# Editing a nanobody against an SRPBCC family protein

The target was an SRPBCC family protein from Actinomycetota: MKQVQKHSTVEVEVDAVPEAVWAVVADVTRVGEWSHECRSVEWLAGADGAQGARPGARFRGRNRASIWTWSRTSEVLQADAPRTLVWRTLPTRLFPDSTEWRIELEPSGTGTRIRQSFHVVRAPWLLDRLYARLIPSHQDRDARLVEDLRRIGEVARSAVST

The starting nanobody, numbered sequentially along its chain, was: EVQLVESGGGLVQAGGSLRLSCVASGITGRSITMAWYRQPPGNERDWVATILFGFTLYADSVKGRFTVSRDNAKNTLYLQMNSLEPEDTATYYCWDEYYDIWGQGTLVTVSS

Co-folded model of the target and the binder:
Amino acid sequence: MKQVQKHSTVEVEVDAVPEAVWAVVADVTRVGEWSHECRSVEWLAGADGAQGARPGARFRGRNRASIWTWSRTSEVLQADAPRTLVWRTLPTRLFPDSTEWRIELEPSGTGTRIRQSFHVVRAPWLLDRLYARLIPSHQDRDARLVEDLRRIGEVARSAVST
Amino acid sequence: EVQLVESGGGLVQAGGSLRLSCVASGITGRSITMAWYRQPPGNERDWVATILFGFTLYADSVKGRFTVSRDNAKNTLYLQMNSLEPEDTATYYCWDEYYDIWGQGTLVTVSS
């Protein structure tokens, strides 16, 4: 029946240089400025949040969709400024699913092409069906992700102008 | 400010029943996951029961005797405790996964 979307890629052109876009996306504590779902993020103590995004750094995101709220811990897998950021949600006994997320930046004219992709690494059958039913946005994220990328561009452009 | 407040604890004889309540205030959404824990005197905090969406999970020691539920309209998590035993004596705590917060606890004492 209904299930969560297992993978996708979306792409947007924004009017900000790659370094300005990177400053927004790699500072995960700024996620609430642009994400449709993630309200806030904090670096975890073992990740040494003062050093920011680097492989092995962990962070907790607090999310909302519809009436539901939840949190997930993620680990940075790759952080190659200003081009590539990769992270993966960590499975737990309560949330045994896992998704890998990727943001890639390329210069494009005077701005940046942002590509965001994800793929579900693990999705236990019962939780997959439950999430799909109760959080319908997880059945098809594409439009919301495109909106997120556009907001990233706006935030990045505003930071430069101030 | 987000707060969890437990209530309904007290002194009860073995074989008795109690219903604990945990009222969440200062929230605007509904956490997918909430749980009950308990801390017996002089011991560590032990997991009792979890609700995840509508699924319920229980520690083996309480299966068949305890029931966790919630009333979404009242932002309240419940723990119905039946057939209480002296080993159930503990301070019971409510936990909200999204906020990662605990209530102050409510003491349950089961006399033999």

All structures and binding outcomes described here were predicted by computation rather than measured.

(1) The predicted affinity of the S31->D mutant came out behind that of the starting nanobody, which remained the working design. In CDR1, S31 had hydrogen-bonded through its backbone to target T69. Aspartate kept that bond and added one from its side chain, while binder D100 gained packing against target R60 and binder F53 lost touch with target L130. The new bond may not have repaid the cost of stripping water from a carboxylate.

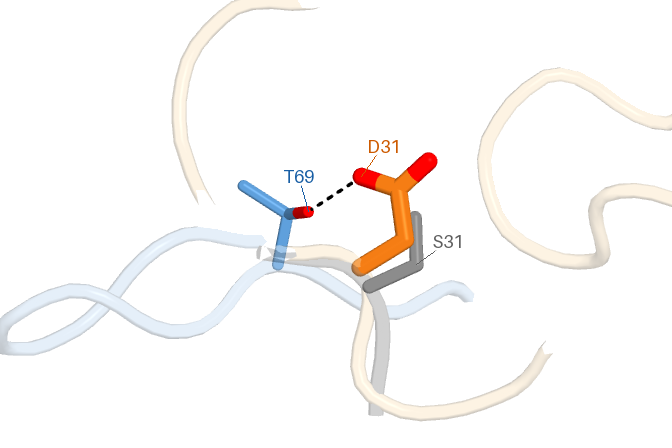
S31->D beside target T69, with the old side chain in gray, the new one in orange and the target in blue. Here and below, any dashes link polar atoms that lie close in one sampled model; a bond that most other predictions lack is treated as absent in the text.

(2) The binder was modified through Y98->S, and its predicted affinity held about steady, so the edit was not kept. The CDR3 tyrosine had lain against target R62, T69 and W70, with a backbone hydrogen bond to R62. Serine gave up R62 but still touched the other two and hydrogen-bonded to T69. Binder Y99 took over the packing on R62, which probably helped offset the missing ring.

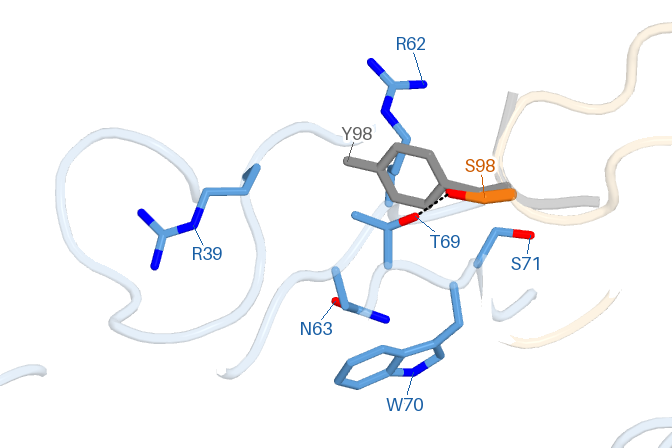
Y98->S among target R62, T69, W70 and their neighbours.

(3) Modelled binding after Y98->G was worse than that of the working design. Glycine only grazed the target, and although binder Y99 again moved in, binder R30 and S31 each lost a backbone hydrogen bond to target T69. Since serine had been tolerated, the position seemed to need at least a small side chain, either for contact or to restrain the loop.

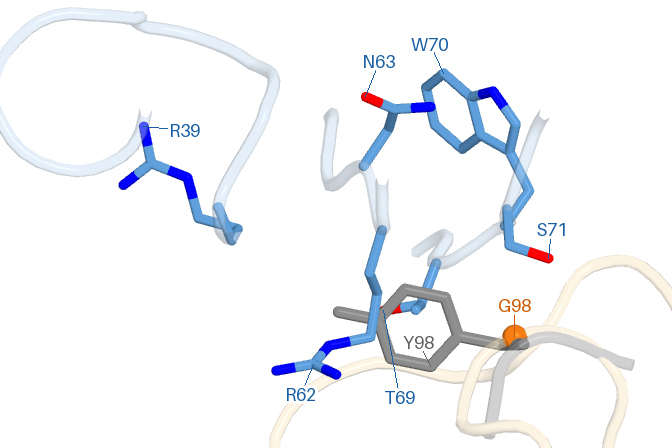
Y98->G with target R62, T69, W70 and S71.

(4) The binder bearing E97->V was predicted to stick far less well than the working design. In CDR3, glutamate had hydrogen-bonded to both the backbone and the side chain of target S71 while resting on target F95. The mutant could not be placed reliably on the target. Valine's short, nonpolar side chain cannot form those bonds, a likely reason for the loss.

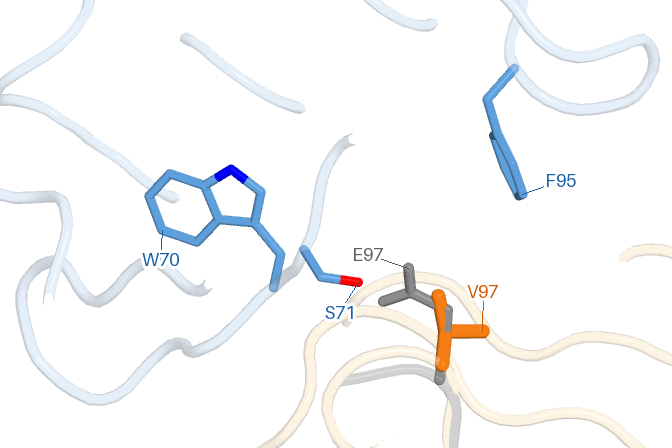
E97->V near target W70, S71 and F95.

(5) Set against the working design, the F53->I/E97->Y/Y98->S mutant came out far behind in computed affinity. No dependable binding geometry emerged. The edits removed both the glutamate that bonded to target S71 and a CDR2 ring that had nestled among target W68, L130, Y131, L134 and I135. Y98->S alone had been neutral, so suspicion fell on the other two edits, whose shares could not be separated.

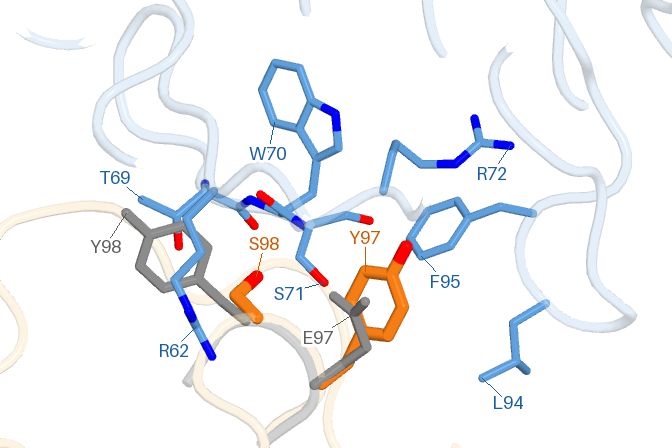
The E97->Y/Y98->S edits, laid onto the earlier design's pose, with target R62, T69, W70, S71 and F95.

(6) With F53->N as the only edit, predicted affinity fell steeply. Phenylalanine had bridged the target's strand residue W68 and the hydrophobic group of L130, Y131, L134 and I135, in and beside a helix. The mutant's placement was uncertain, but a small polar amide would be expected to fill this greasy site poorly.

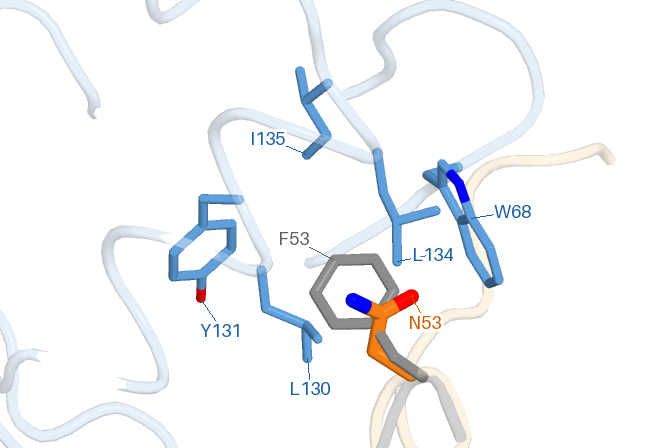
F53->N, superimposed on the earlier pose, amid target W68, L130, Y131, L134 and I135.

(7) Binding after L52->P was computed to be far worse than that of the working design. This CDR2 leucine had only brushed target L94, L127 and L130, so lost contacts hardly explained the result, and the mutant gave no trustworthy complex. Proline restricts the backbone and lacks an amide hydrogen, and it may have distorted the loop that presents binder F53.

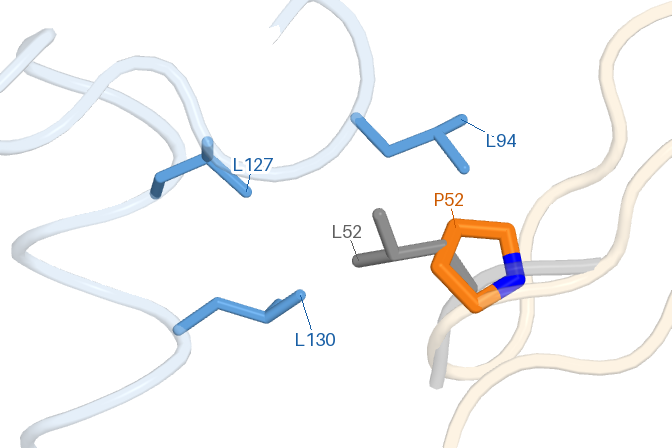
L52->P, laid onto the earlier pose, near target L94, L127 and L130.

(8) The binder bearing T33->V was predicted to stick better than the working design, and took its place. Threonine in CDR1 had touched target L94, whereas valine reached both L94 and F95. The two side chains have nearly the same shape, and exchanging a hydroxyl for a methyl group probably suited this nonpolar target loop.

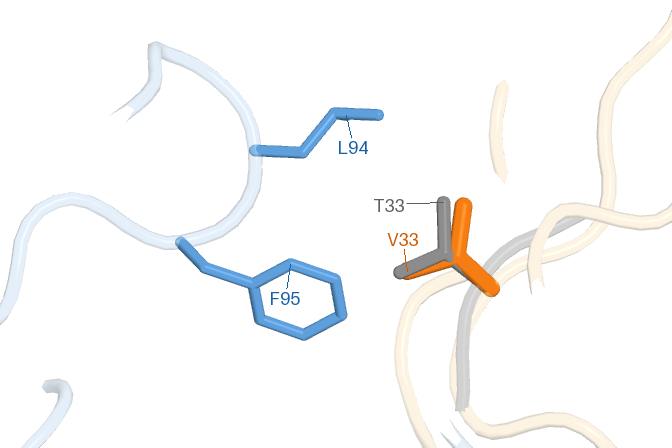
T33->V beside target L94 and F95.

(9) The modelled affinity of the D100->Y mutant came out far behind that of the working design, which now carried V33. The CDR3 aspartate had packed against target R60 and formed a salt bridge with it. With tyrosine, the binder found no convincing position. Loss of the charge pair was the simplest explanation, although the bulky ring may also have interfered.

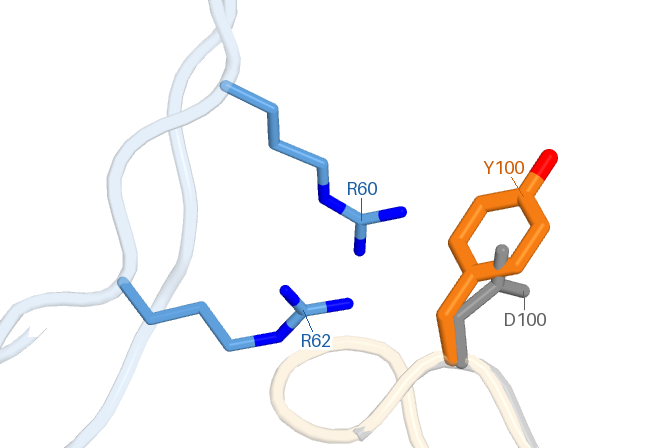
D100->Y, superimposed on the earlier pose, with target R60 and R62.

(10) The binder was modified through E97->Q, and its predicted affinity rose, so Q97 joined V33 in the working design. Glutamine retained the hydrogen bonds to target S71 and the contact with target F95, while its backbone now bonded to S71 instead of target R60. Binder T28 lost its bond to target R64. Taken with the valine result, this suggested that position 97 needed reach and hydrogen bonding, which a neutral amide could supply at a lower cost of burial than a carboxylate.

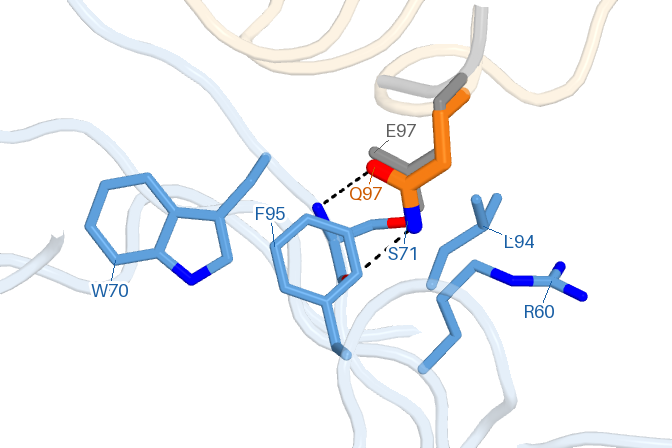
E97->Q among target R60, W70, S71, L94 and F95.

(11) Predicted binding after R30->V/L52->F/G54->F was better than that of the working design, and all three edits were carried forward. Valine preserved arginine's backbone pairing with target I67 and T69 and its packing on I67 and W68. In CDR2, F52 settled against target F95, L127 and L130, where leucine had made only glancing contact, and F54 met target W68, where glycine had had no stable partner. Binder W95 and Q97 lost their packing on target L94 and F95, respectively. Fuller coverage of the hydrophobic surface plausibly drove the gain, but no single edit could be credited.

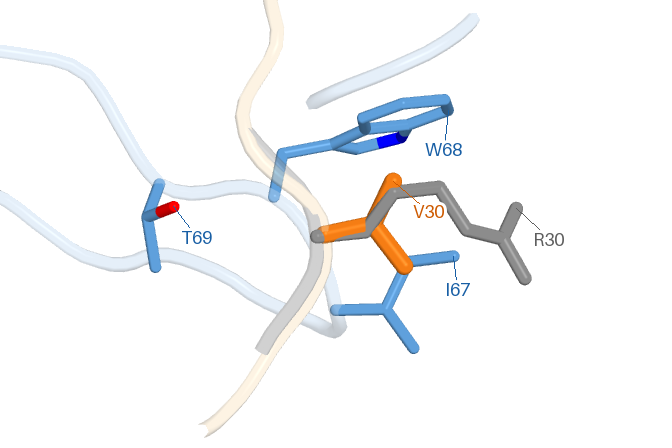
The R30->V edit beside target I67, W68 and T69.

(12) The binder bearing I32->W was expected to hold the target far more weakly than the working design. Isoleucine in CDR1 had sat among target W68, W70 and F95, its backbone paired with T69. Tryptophan kept these contacts and extended to target Y131 and I135, but binder V30 lost its packing on target I67, and binder S31 lost a hydrogen bond to T69. The large indole may have crowded CDR1 out of its close fit along the target strand.

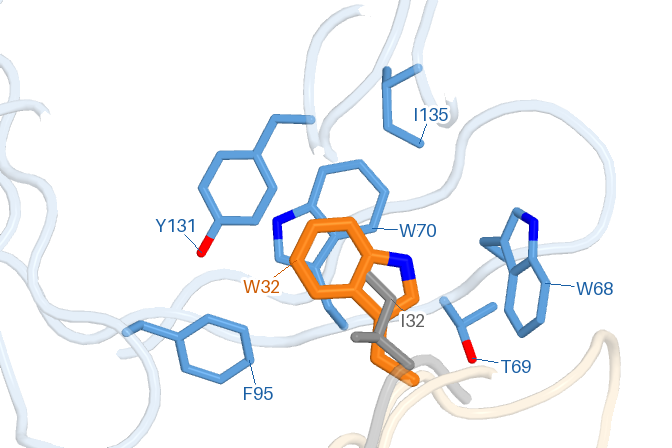
I32->W among target W68, T69, W70, F95, Y131 and I135.

(13) In predicted affinity, the I32->Y/F53->Y/F54->I mutant trailed the working design by a wide margin. Binder Y32 hydrogen-bonded to the backbone of target L134 but left target F95. Binder Y53 retained only target W68 and L134, and I54 made no lasting contact. Binder F52 also shifted from target L127 to L134. The hydrophobic cluster appeared to have rearranged unfavourably, though the responsible edit could not be identified.

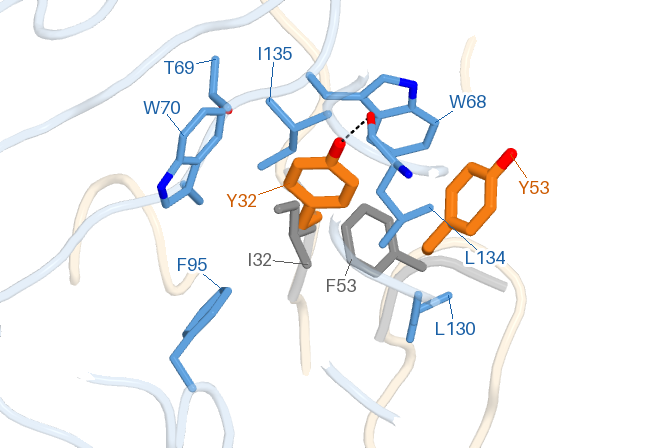
The I32->Y/F53->Y edits with target W68, W70, F95, L130, L134 and I135.

(14) When the binder was modified through F52->Y, its computed affinity stayed about level, and the working design kept phenylalanine. That ring had lain against target F95, L127 and L130. Tyrosine instead touched target L94 and Y131, hydrogen-bonding to Y131 and to the backbone of L94. The new polar bonds apparently balanced the packing given up.

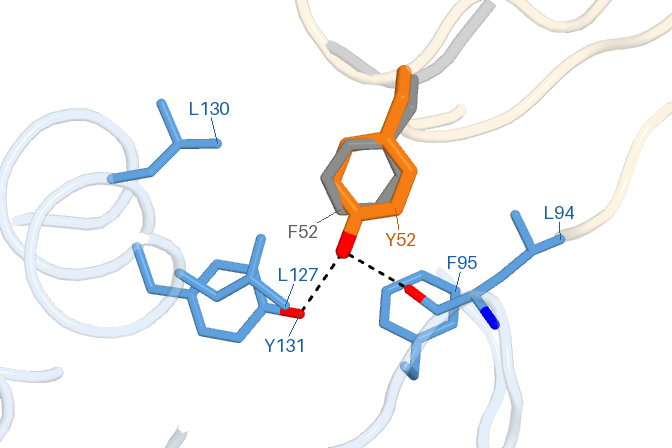
F52->Y among target L94, F95, L127, L130 and Y131.

(15) Modelled binding after F53->W/Y98->L/D100->M was worse than that of the working design. Binder W53 kept most of phenylalanine's partners but lost target L130. Binder L98 still lay against target R62, T69 and W70, with its backbone bond moving from R62 to S71. Binder M100 touched target R60 but could not form the salt bridge. That loss echoed D100->Y, although the other edits may have contributed.

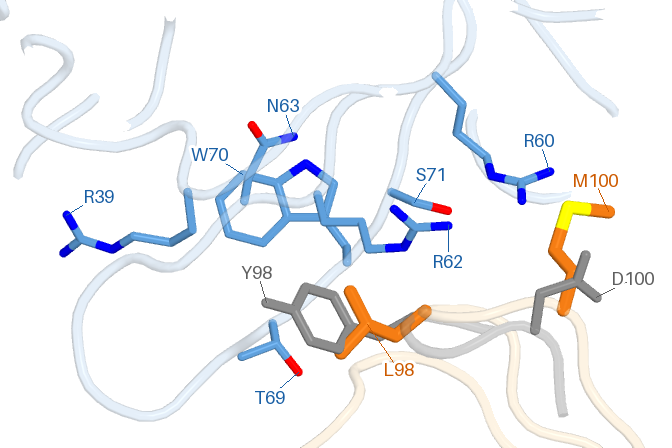
The Y98->L/D100->M edits with target R60, R62, T69, W70 and S71.

(16) The binder bearing T28->S was predicted to stick about as well as the working design, which stayed unchanged. Threonine in CDR1 had only skimmed target R64 and T69, whereas serine hydrogen-bonded to R64. Such a bond at the edge of an interface competes with water and probably added little.

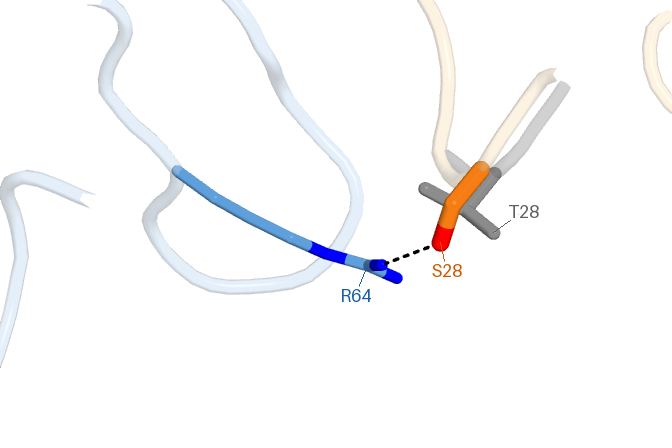
T28->S beside target R64.

(17) The computed affinity of the G29->D mutant came out behind that of the working design. Glycine in CDR1 had scarcely met the target, while aspartate packed against target R64 and T69 and formed a salt bridge with R64. These contacts did not explain the decline. Glycine may have allowed a backbone shape that aspartate adopted less easily.

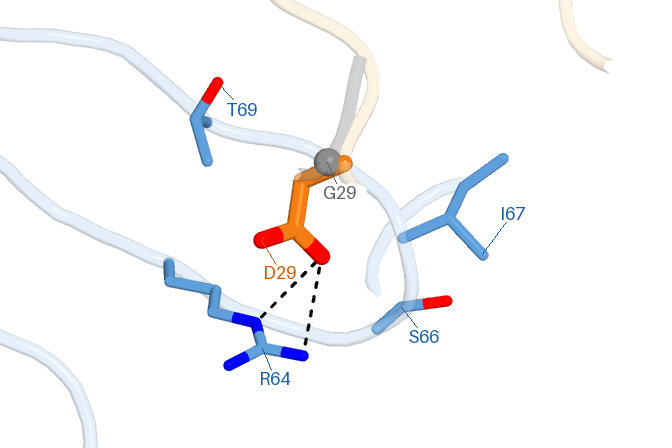
G29->D near target R64, S66, I67 and T69.

(18) The binder was modified through V30->I/F52->P/F54->I, and its predicted affinity fell sharply. I30 reproduced valine's contacts, but P52 lost the ring's hold on target F95, L127 and L130, and I54 touched target L130 instead of W68. Binder I32 and F53 also lost target F95 and I135, respectively. The pattern pointed toward the CDR2 edits and agreed with the earlier proline result, without isolating either edit.

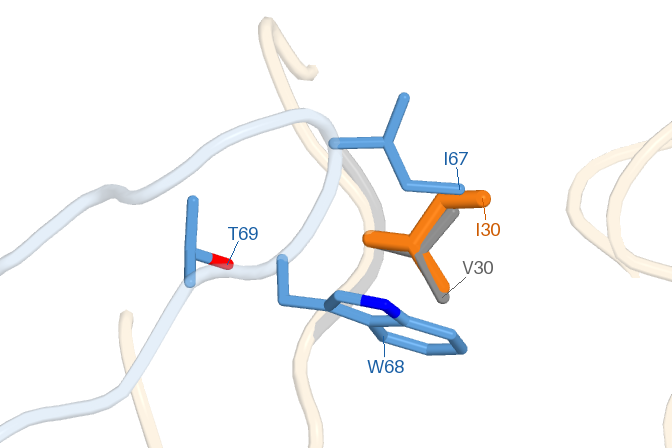
The V30->I edit beside target I67, W68 and T69.

The best design overall was mutant 11, which carried R30->V/T33->V/L52->F/G54->F/E97->Q and was predicted to bind far better than the starting nanobody. Its sequence was: EVQLVESGGGLVQAGGSLRLSCVASGITGVSIVMAWYRQPPGNERDWVATIFFFFTLYADSVKGRFTVSRDNAKNTLYLQMNSLEPEDTATYYCWDQYYDIWGQGTLVTVSS

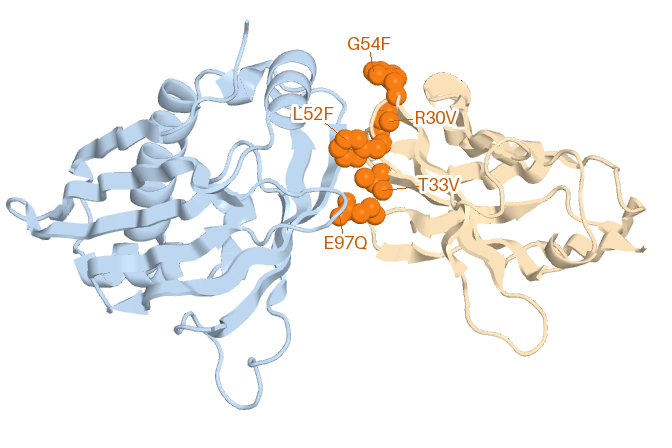
The final complex, with the target in pale blue, the binder in pale orange and the side chains that differ from the start as orange spheres.

Against this target, the predictions favoured a CDR1 whose backbone, at positions 30 and 32, paired with target I67 and T69. Isoleucine at binder position 32 fitted among target W68, W70 and F95, and valine at 33 suited target L94 and F95. In CDR2 they favoured aromatic rings over the hydrophobic surface between target W68 and the helix bearing L127 to L134. Binder F53 was central, flanked by phenylalanine or tyrosine at 52 and, in the best design, phenylalanines at 54 and 55. In CDR3 they favoured glutamine at 97 to bond with target S71 and aspartate at 100 to pair with target R60, while position 98 accepted tyrosine or serine.

The predictions disfavoured a bulky ring at binder position 32, proline at 52, a small polar residue at 53, valine at 97, glycine at 98 and loss of the acid at 100. They also disfavoured aspartate at 29 or 31, even though each formed a new polar contact with the target.